# Editing a minibinder against TsaE

The target is tRNA threonylcarbamoyladenosine biosynthesis protein TsaE, from Pseudomonadota.

Target sequence: MTADLVWNLADEEATLRAGKALGEVVLAGVIFLEGNLGMGKTTLTRGLIQGLGHRGAVKSPTYTLVEPYLLDGRQIYHFDLYRLSEPEELEYMGIRDYFDQEALCLVEWAERGEGMLPTPDLEIKLEPLEQGRKLSLFAMTAKGRDLLQQLPVSV

Starting binder: MRRRRRDERRRRRERRIRRLERRLKFLEENMEDYAQRGDEGGLRMYQRLRRLYEKAKKELEEVLAEA

Here is the predicted structure of the unmutated complex.
């Protein structure tokens, strides 16, 4: 599958800037963050959340599965499904309610919840380069395509 | 044949009870984690999960009462 947009990120600071750019455009919707451990998924999320004015730490909610942020009336949910034992556990949490509201949902390790998650608006894949990371964006819905058109060509 | 059908209904009921108990345990553990944070985000998540917990608890009580 060919990416709809590619950002080459030289270092951690570039990953944070990419996150900030996403947060300025994607006010609501579902984003899946793909990549192996340590590829910068949480750094990207931190850039987004801190770029919206959050002044605290941003850590992946590996144990609690969901971390909420409310920033100037904007609801953001950060999911980390790494420790999910079975996709059915998402049903215990009432997962559909998170995606049915006007919120931005950022989902790490979405494959662990296969069968219980909606089609994302955007998929973001982080892959290693010799120096830095390659961030590939794929629009999966009409909303995702509209959002991609508003994103900068590079960060 | 009657014994076999009664055994299957009993097993199905037991599986449902176990599933509800797992759900309650999962919710309780996550609620405790959020409650320990002491901030607004944690409180809102706690309240959300508590509603789901009470619903599952009522369902378990109904299944047990049908025995």
């Amino acid at each position: 599958m060919t990416a709809d947009l590619v950002w080459n990120l030289a270092d951690e600071e570039a990953t944070l800037r990419a996150g900030k750019a996403l947060g300025e455009v994607v006010l609501a919707g579902v984003i899946f963050l793909e990549g192996n451990l340590g590829m910068g998924k949480t750094t990207l999320t931190r850039g987004l959340i801190q770029g919206l004015g959050h002044r605290g730490a941003v850590k992946s909610p590996t144990y609690t599965l969901v971390e909420p942020y409310l920033l100037d009336g904007r609801q953001i949910y950060h999911f980390d499904l790494y420790r999910l034992s079975e996709p059915e556990e998402l049903e215990y949490m009432g997962i559909r309610d998170y995606f049915d509201q006007e919120a931005l949902c950022l989902v790490e390790w979405a494959e662990r919840g296969e069968g219980m998650l909606p089609t994302p608006d955007l998929e973001i894949k982080l892959e290693p380069l010799e120096q830095g990371r390659k961030l590939s964006l794929f629009a999966m819905t009409a909303k995702g395509r509209d959002l991609l058109q508003q994103l900068p060509v590079s960060v | 044949m009657r014994r076999r059908r009664r055994d299957e209904r009993r097993r199905r009921r037991e599986r449902r009870i176990r599933r509800l108990e797992r759900r309650l345990k999962f919710l309780e553990e996550n609620m405790e984690d959020y409650a320990q944070r002491g901030d607004e985000g944690g409180l809102r998540m706690y309240q959300r999960l508590r509603r789901l917990y009470e619903k599952a608890k009522k369902e378990l009580e109904e299944v047990l009462a049908e025995a």

All structures and binding outcomes here are computed predictions, not measurements.

## Round 1: R19F and L52F

R19F with L52F leaves a weaker predicted binder. Originally, binder Arg19 on helix 1 forms a salt bridge with target Glu88, and binder Leu52 on helix 2 rests against target Met93. The variant has no reliable placement, so neither edit can be singled out. Both are dropped.

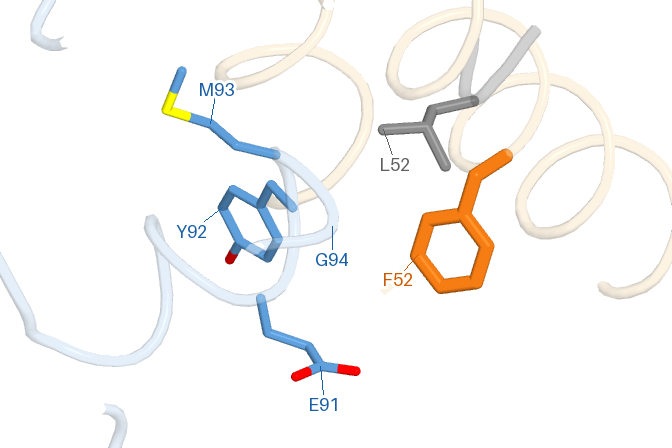
L52F overlaid on the earlier pose, with the old side chain gray, the new one orange, and target Glu91, Tyr92, Met93 and Gly94 blue. These views use one predicted model apiece and draw its polar contacts as dashes; only those that persist from model to model count as bonds in the text.

## Round 2: R19W

Compared with the running best, the binder carrying R19W shows a gain in predicted affinity. Tryptophan trades the salt bridge to target Glu88 for a hydrogen bond and also lies against target Glu91 and Tyr92. Binder Arg22 and Arg23 gain hydrogen bonds to that tyrosine. The indole probably suits this spot because it combines a donor with a broad packing surface. R19W is kept.

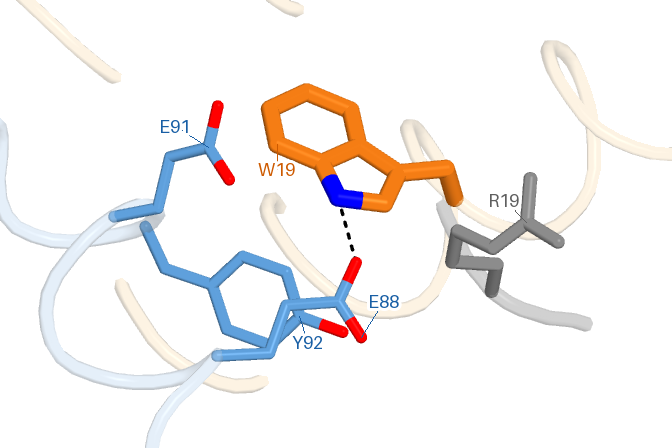
R19W with target Glu88, Glu91 and Tyr92.

## Round 3: F26V

The F26V variant is predicted to engage the target far less strongly than the running best. Binder Phe26, on helix 1, nestles against target Glu89, Tyr92 and Met93. Valine is probably too short to span that patch, and no dependable binding mode emerges. Phenylalanine stays.

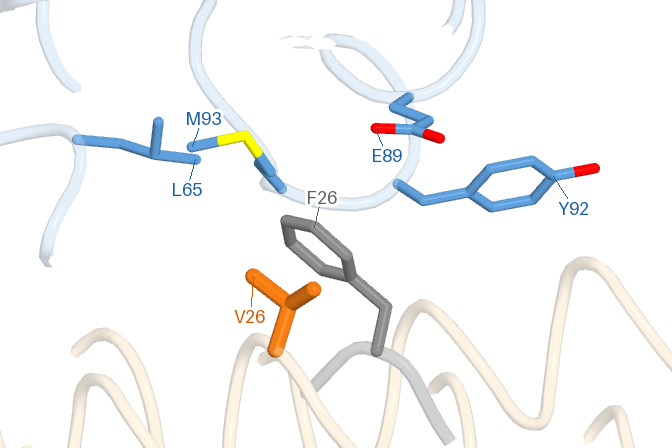
F26V with target Leu65, Glu89, Tyr92 and Met93.

## Round 4: R16E and D33N

By the model's reckoning, the variant with R16E and D33N is a stronger binder than the running best. Both sit on helix 1. Binder position 16 has no lasting contact before or after, while position 33 goes from grazing target Thr64 to grazing Tyr63 as well. These contacts don't explain the gain. Both edits carry forward.

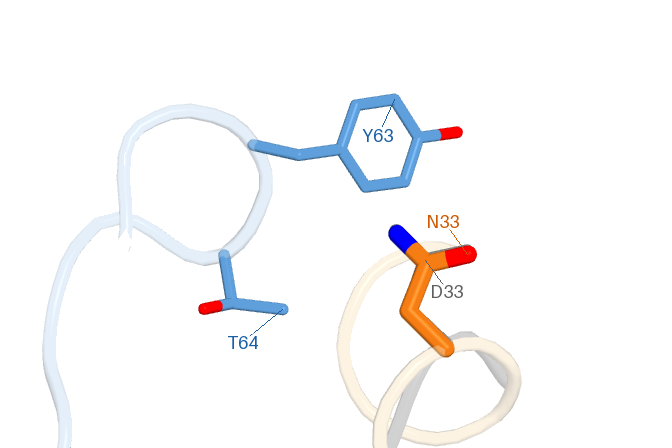
D33N with target Tyr63 and Thr64.

## Round 5: L52R

L52R leaves a much weaker predicted binder. Like leucine, the arginine touches target Met93, and it adds a salt bridge to target Asp97 and hydrogen bonds to the backbone of target Glu91 and Tyr92. However, the binder docks differently, so these attractive local contacts may come at the expense of the overall fit. The edit is dropped.

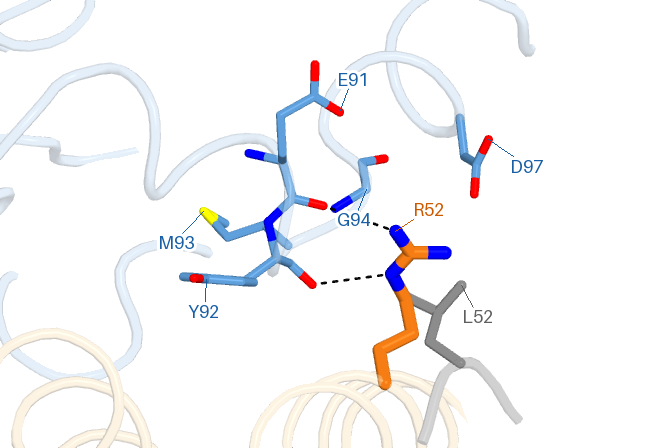
L52R with target Glu91, Tyr92, Met93, Gly94 and Asp97.

## Round 6: N30F

Against the running best, the binder carrying N30F gains predicted affinity. Binder Asn30 on helix 1 only brushes target Thr64, whereas phenylalanine settles against target Leu65, Val66 and Met93. Binder Asn33 now leans on target Thr64, though binder Tyr34 loses its hold there and binder Arg48 loses a hydrogen bond to target Tyr98. Covering the hydrophobic patch seems to outweigh those losses. N30F is kept.

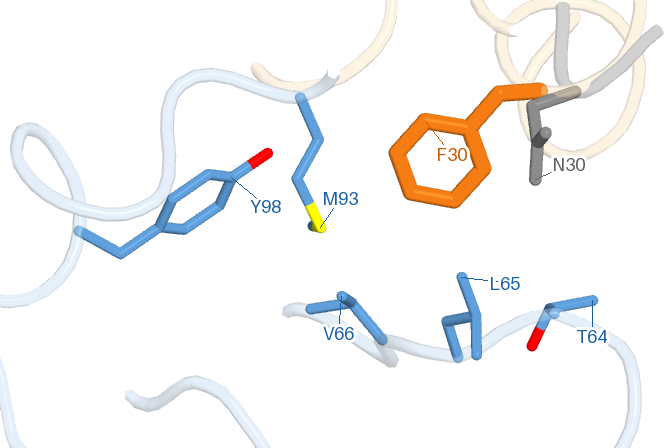
N30F with target Thr64, Leu65, Val66, Met93 and Tyr98.

## Round 7: R3F and L20I

The variant with R3F and L20I is expected to engage the target far less strongly than the running best. Neither helix 1 position has a stable contact beforehand. Afterward, binder Phe3 still has none, while Ile20 meets target Thr64 in a different docking arrangement. This round cannot separate the edits, and both are discarded.

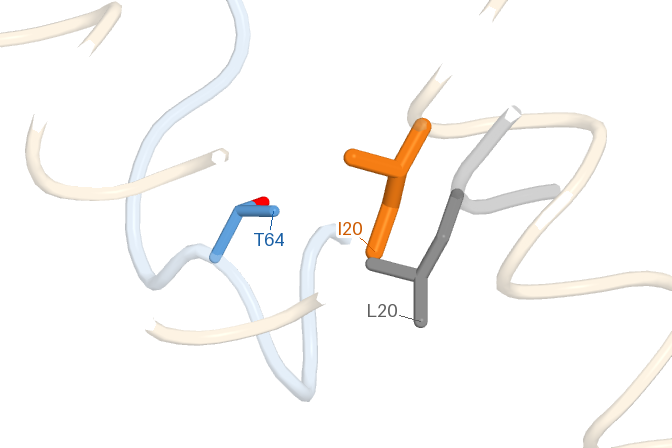
L20I with target Thr64, the old binder overlaid on the new pose.

## Round 8: R23A, L49F and L52R

The model rates the variant with R23A, L49F and L52R a stronger binder than the running best. On helix 1, Ala23 still touches target Tyr92 but gives up arginine's hydrogen bond to its backbone. On helix 2, Phe49 presses on target Met93, which leucine only skimmed. Binder Arg52 firms up marginal contacts with target Met93 and Gly94, hydrogen-bonds to the backbone of target Tyr92 and pairs with target Asp97.

Elsewhere, binder Phe30 moves from target Val66 and Met93 to Thr64, where binder Tyr34 regains its hydrogen bond and binder Asn33 loses its packing.

L52R alone was strongly unfavorable in round 5, so context matters. Removing binder Arg23 might relieve crowding or repulsion near target Tyr92, but L49F and the earlier N30F could also contribute. All three new edits are kept.

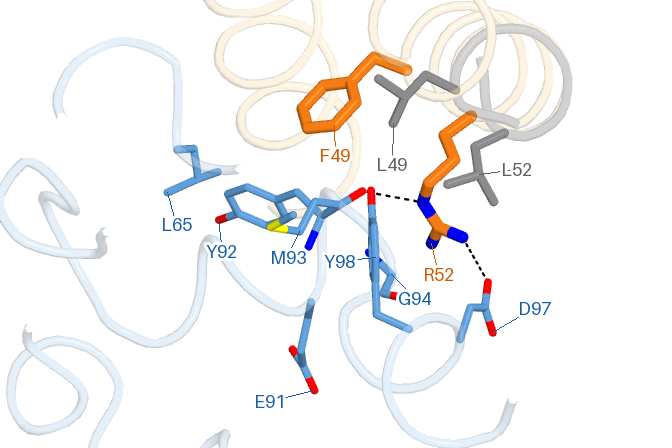
L52R and L49F with target Leu65, Glu91, Tyr92, Met93, Gly94, Asp97 and Tyr98.

## Round 9: R48A and F49Y

R48A with F49Y leaves a far weaker predicted binder. Binder Arg48 on helix 2 hydrogen-bonds to target Tyr77 and Tyr98 and lies along the latter, and alanine retains none of this. Binder Tyr49 preserves the contact with target Met93. Binder Tyr34 gains a hydrogen bond to the target backbone, while binder Arg52 loses one. Losing Arg48 is a plausible cause, though it isn't isolated. Neither edit is kept.

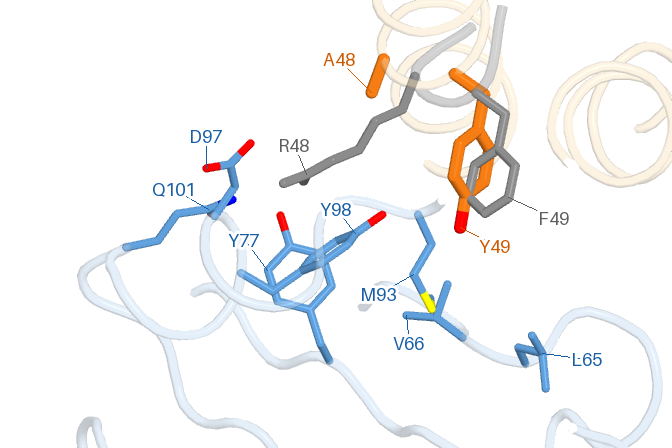
F49Y and R48A with target Leu65, Val66, Tyr77, Met93, Asp97, Tyr98 and Gln101.

## Round 10: L20I

Compared with the running best, the binder carrying L20I shows a large loss of predicted affinity. Binder Leu20 has no persistent target contact, yet isoleucine leaves the docking uncertain, so the contacts offer no explanation. Beta branching may disturb the binder's own helix or packing, which could also have mattered in round 7. Leucine stays.

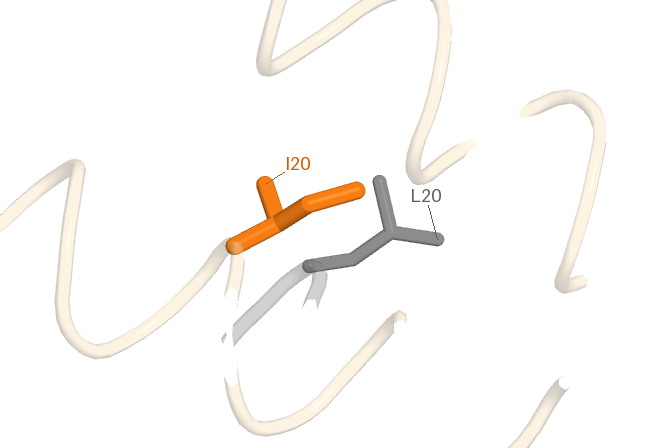
L20I overlaid on the earlier pose, with no target residue near enough to draw.

## Round 11: F26N and R44P

The variant with F26N and R44P is predicted to engage the target less strongly than the running best. Binder Asn26 keeps contact with target Met93 and hydrogen-bonds to target Glu89, but loses the ring's contacts with target Leu65 and Tyr92. Binder Pro44 gives up light contact with target Pro68 and Leu70 and may strain helix 2. The binder shifts, bringing its Arg18 and Trp19 to target Glu86. Either edit could be responsible, and both are dropped.

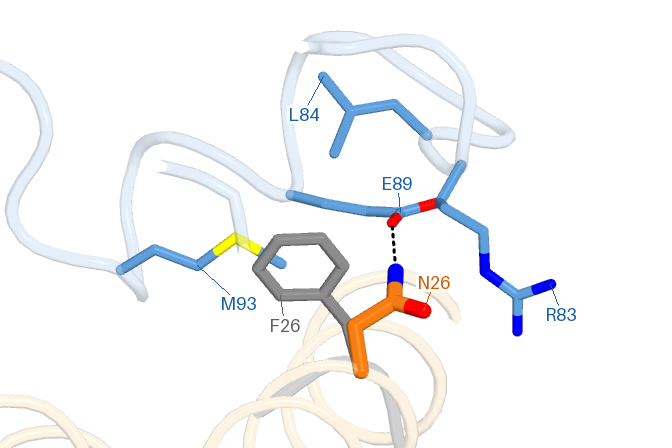
F26N with target Arg83, Leu84, Glu89 and Met93, the old binder overlaid on the new pose.

## Round 12: F26W

By the model's reckoning, the F26W variant is a weaker binder than the running best. Tryptophan touches target Arg83 and Met93 and hydrogen-bonds to target Glu89, but leaves target Leu65 and Tyr92. The binder again slides toward target Glu86, and its Arg22 and Ala23 come off target Tyr92. With valine and asparagine also disfavored, the site appears to prefer phenylalanine's size and nonpolar ring. The edit is rejected.

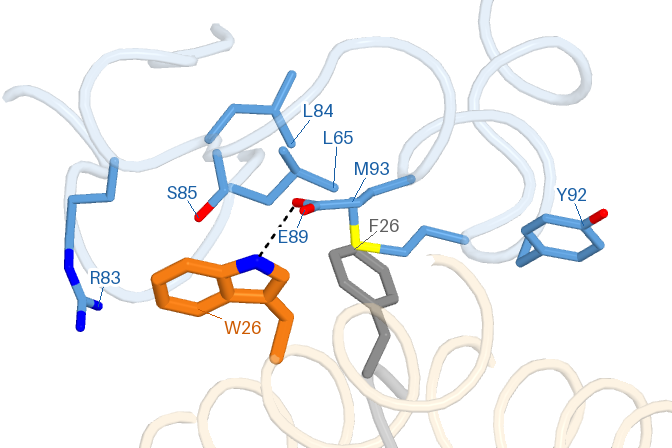
F26W with target Leu65, Arg83, Leu84, Ser85, Glu89, Tyr92 and Met93.

## Round 13: R37K

R37K makes for a stronger predicted binder. Either residue at this helix 1 position forms a salt bridge with target Glu67. Binder Arg44 now rests on target Pro68, while binder Asp39 comes near the like-charged target Glu67. The shorter lysine may allow a snugger fit, but these mixed changes don't settle the cause. R37K carries forward.

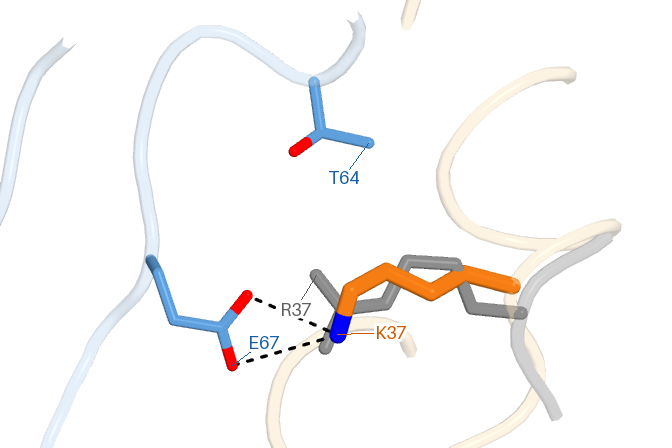
R37K with target Thr64 and Glu67.

## Round 14: L20I

Against the updated running best, the binder carrying L20I shows a large drop in predicted affinity. Again, binder Leu20 has no regular contact to lose, and the variant cannot be placed reliably. The repeat supports a role within the binder's fold, and leucine is retained.

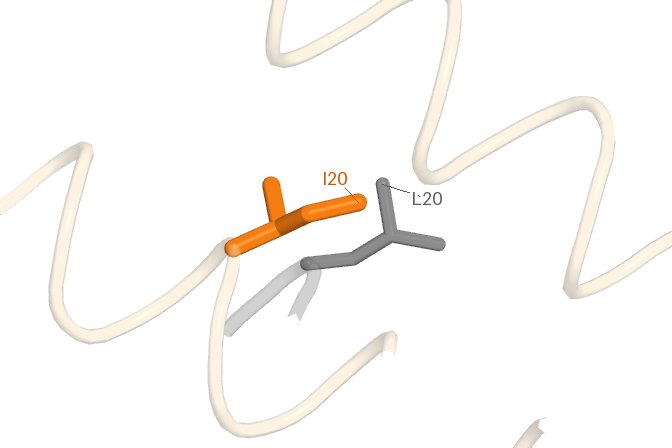
L20I superimposed on the earlier pose, with no target residue within drawing range.

## Round 15: Y34F

The Y34F variant is expected to engage the target about as strongly as the running best. Removing the hydroxyl from this helix 1 residue costs a hydrogen bond to the backbone of target Thr64, but the ring stays against that residue and also reaches target Val66. The added packing may offset the lost bond. With no gain, tyrosine stays.

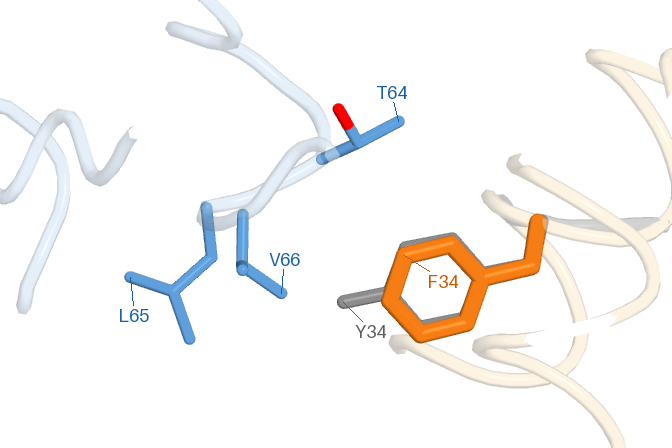
Y34F with target Thr64, Leu65 and Val66.

## Round 16: R48F

The model rates the R48F variant a far weaker binder than the running best. Phenylalanine cannot reproduce arginine's hydrogen bonds to target Tyr77 and Tyr98, and no convincing complex emerges. Together with round 9, this suggests that the site needs a long donor and that bulk is no substitute. Arginine stays.

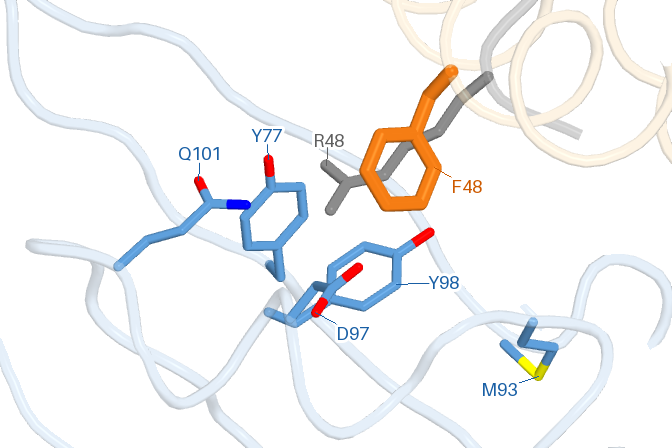
R48F with target Tyr77, Met93, Asp97, Tyr98 and Gln101.

## Round 17: L27I

L27I leaves a much weaker predicted binder. Binder Leu27 on helix 1 only grazes target Tyr92 and Met93, yet the variant has no trustworthy placement. Such light contacts hardly explain the loss. As at binder position 20, beta branching may upset the helix or its packing. The edit is dropped.

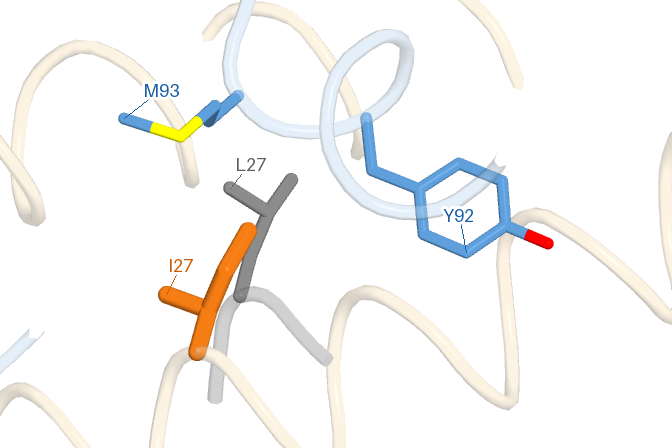
L27I overlaid on the earlier pose, with target Tyr92 and Met93.

## The overall best design

The round 13 design is the overall best and is predicted to bind far more strongly than the start. It carries R16E, R19W, R23A, N30F, D33N, R37K, L49F and L52R.

Final binder: MRRRRRDERRRRREREIRWLERALKFLEEFMENYAQKGDEGGLRMYQRFRRRYEKAKKELEEVLAEA

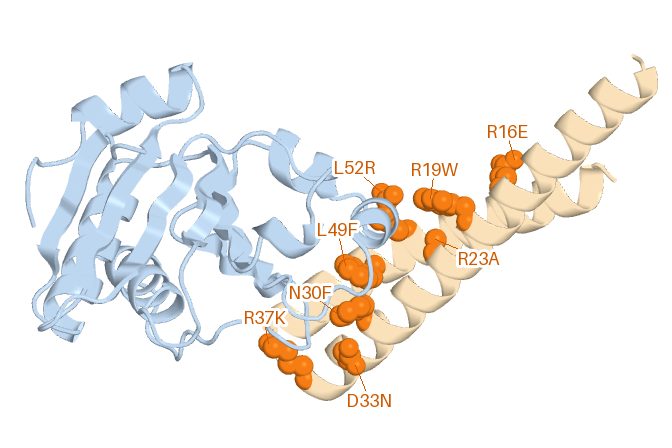
The final complex, with the target pale blue, the binder pale orange and side chains that differ from the start as orange spheres.

## What TsaE wants from a binder

The predictions favor aromatic coverage of the target surface around Leu65, Tyr92 and Met93. On the binder, that means phenylalanine at 26 and 30, plus tryptophan at 19, which also hydrogen-bonds to target Glu88. Binder position 34 accepts tyrosine or phenylalanine. Binder Met45, never edited, covers target Val66, Pro68 and Tyr98.

Around that patch, they favor long, positive side chains: binder Lys37 for target Glu67, and binder Arg48 for target Tyr77 and Tyr98. Binder Arg52 reaches target Asp97, but is favored only in the combination that includes binder Ala23, Phe30 and Phe49.

They argue against shrinking or enlarging binder Phe26, removing the donor at 48, or putting isoleucine at 20 or 27, even though those leucines make little or no contact with the target.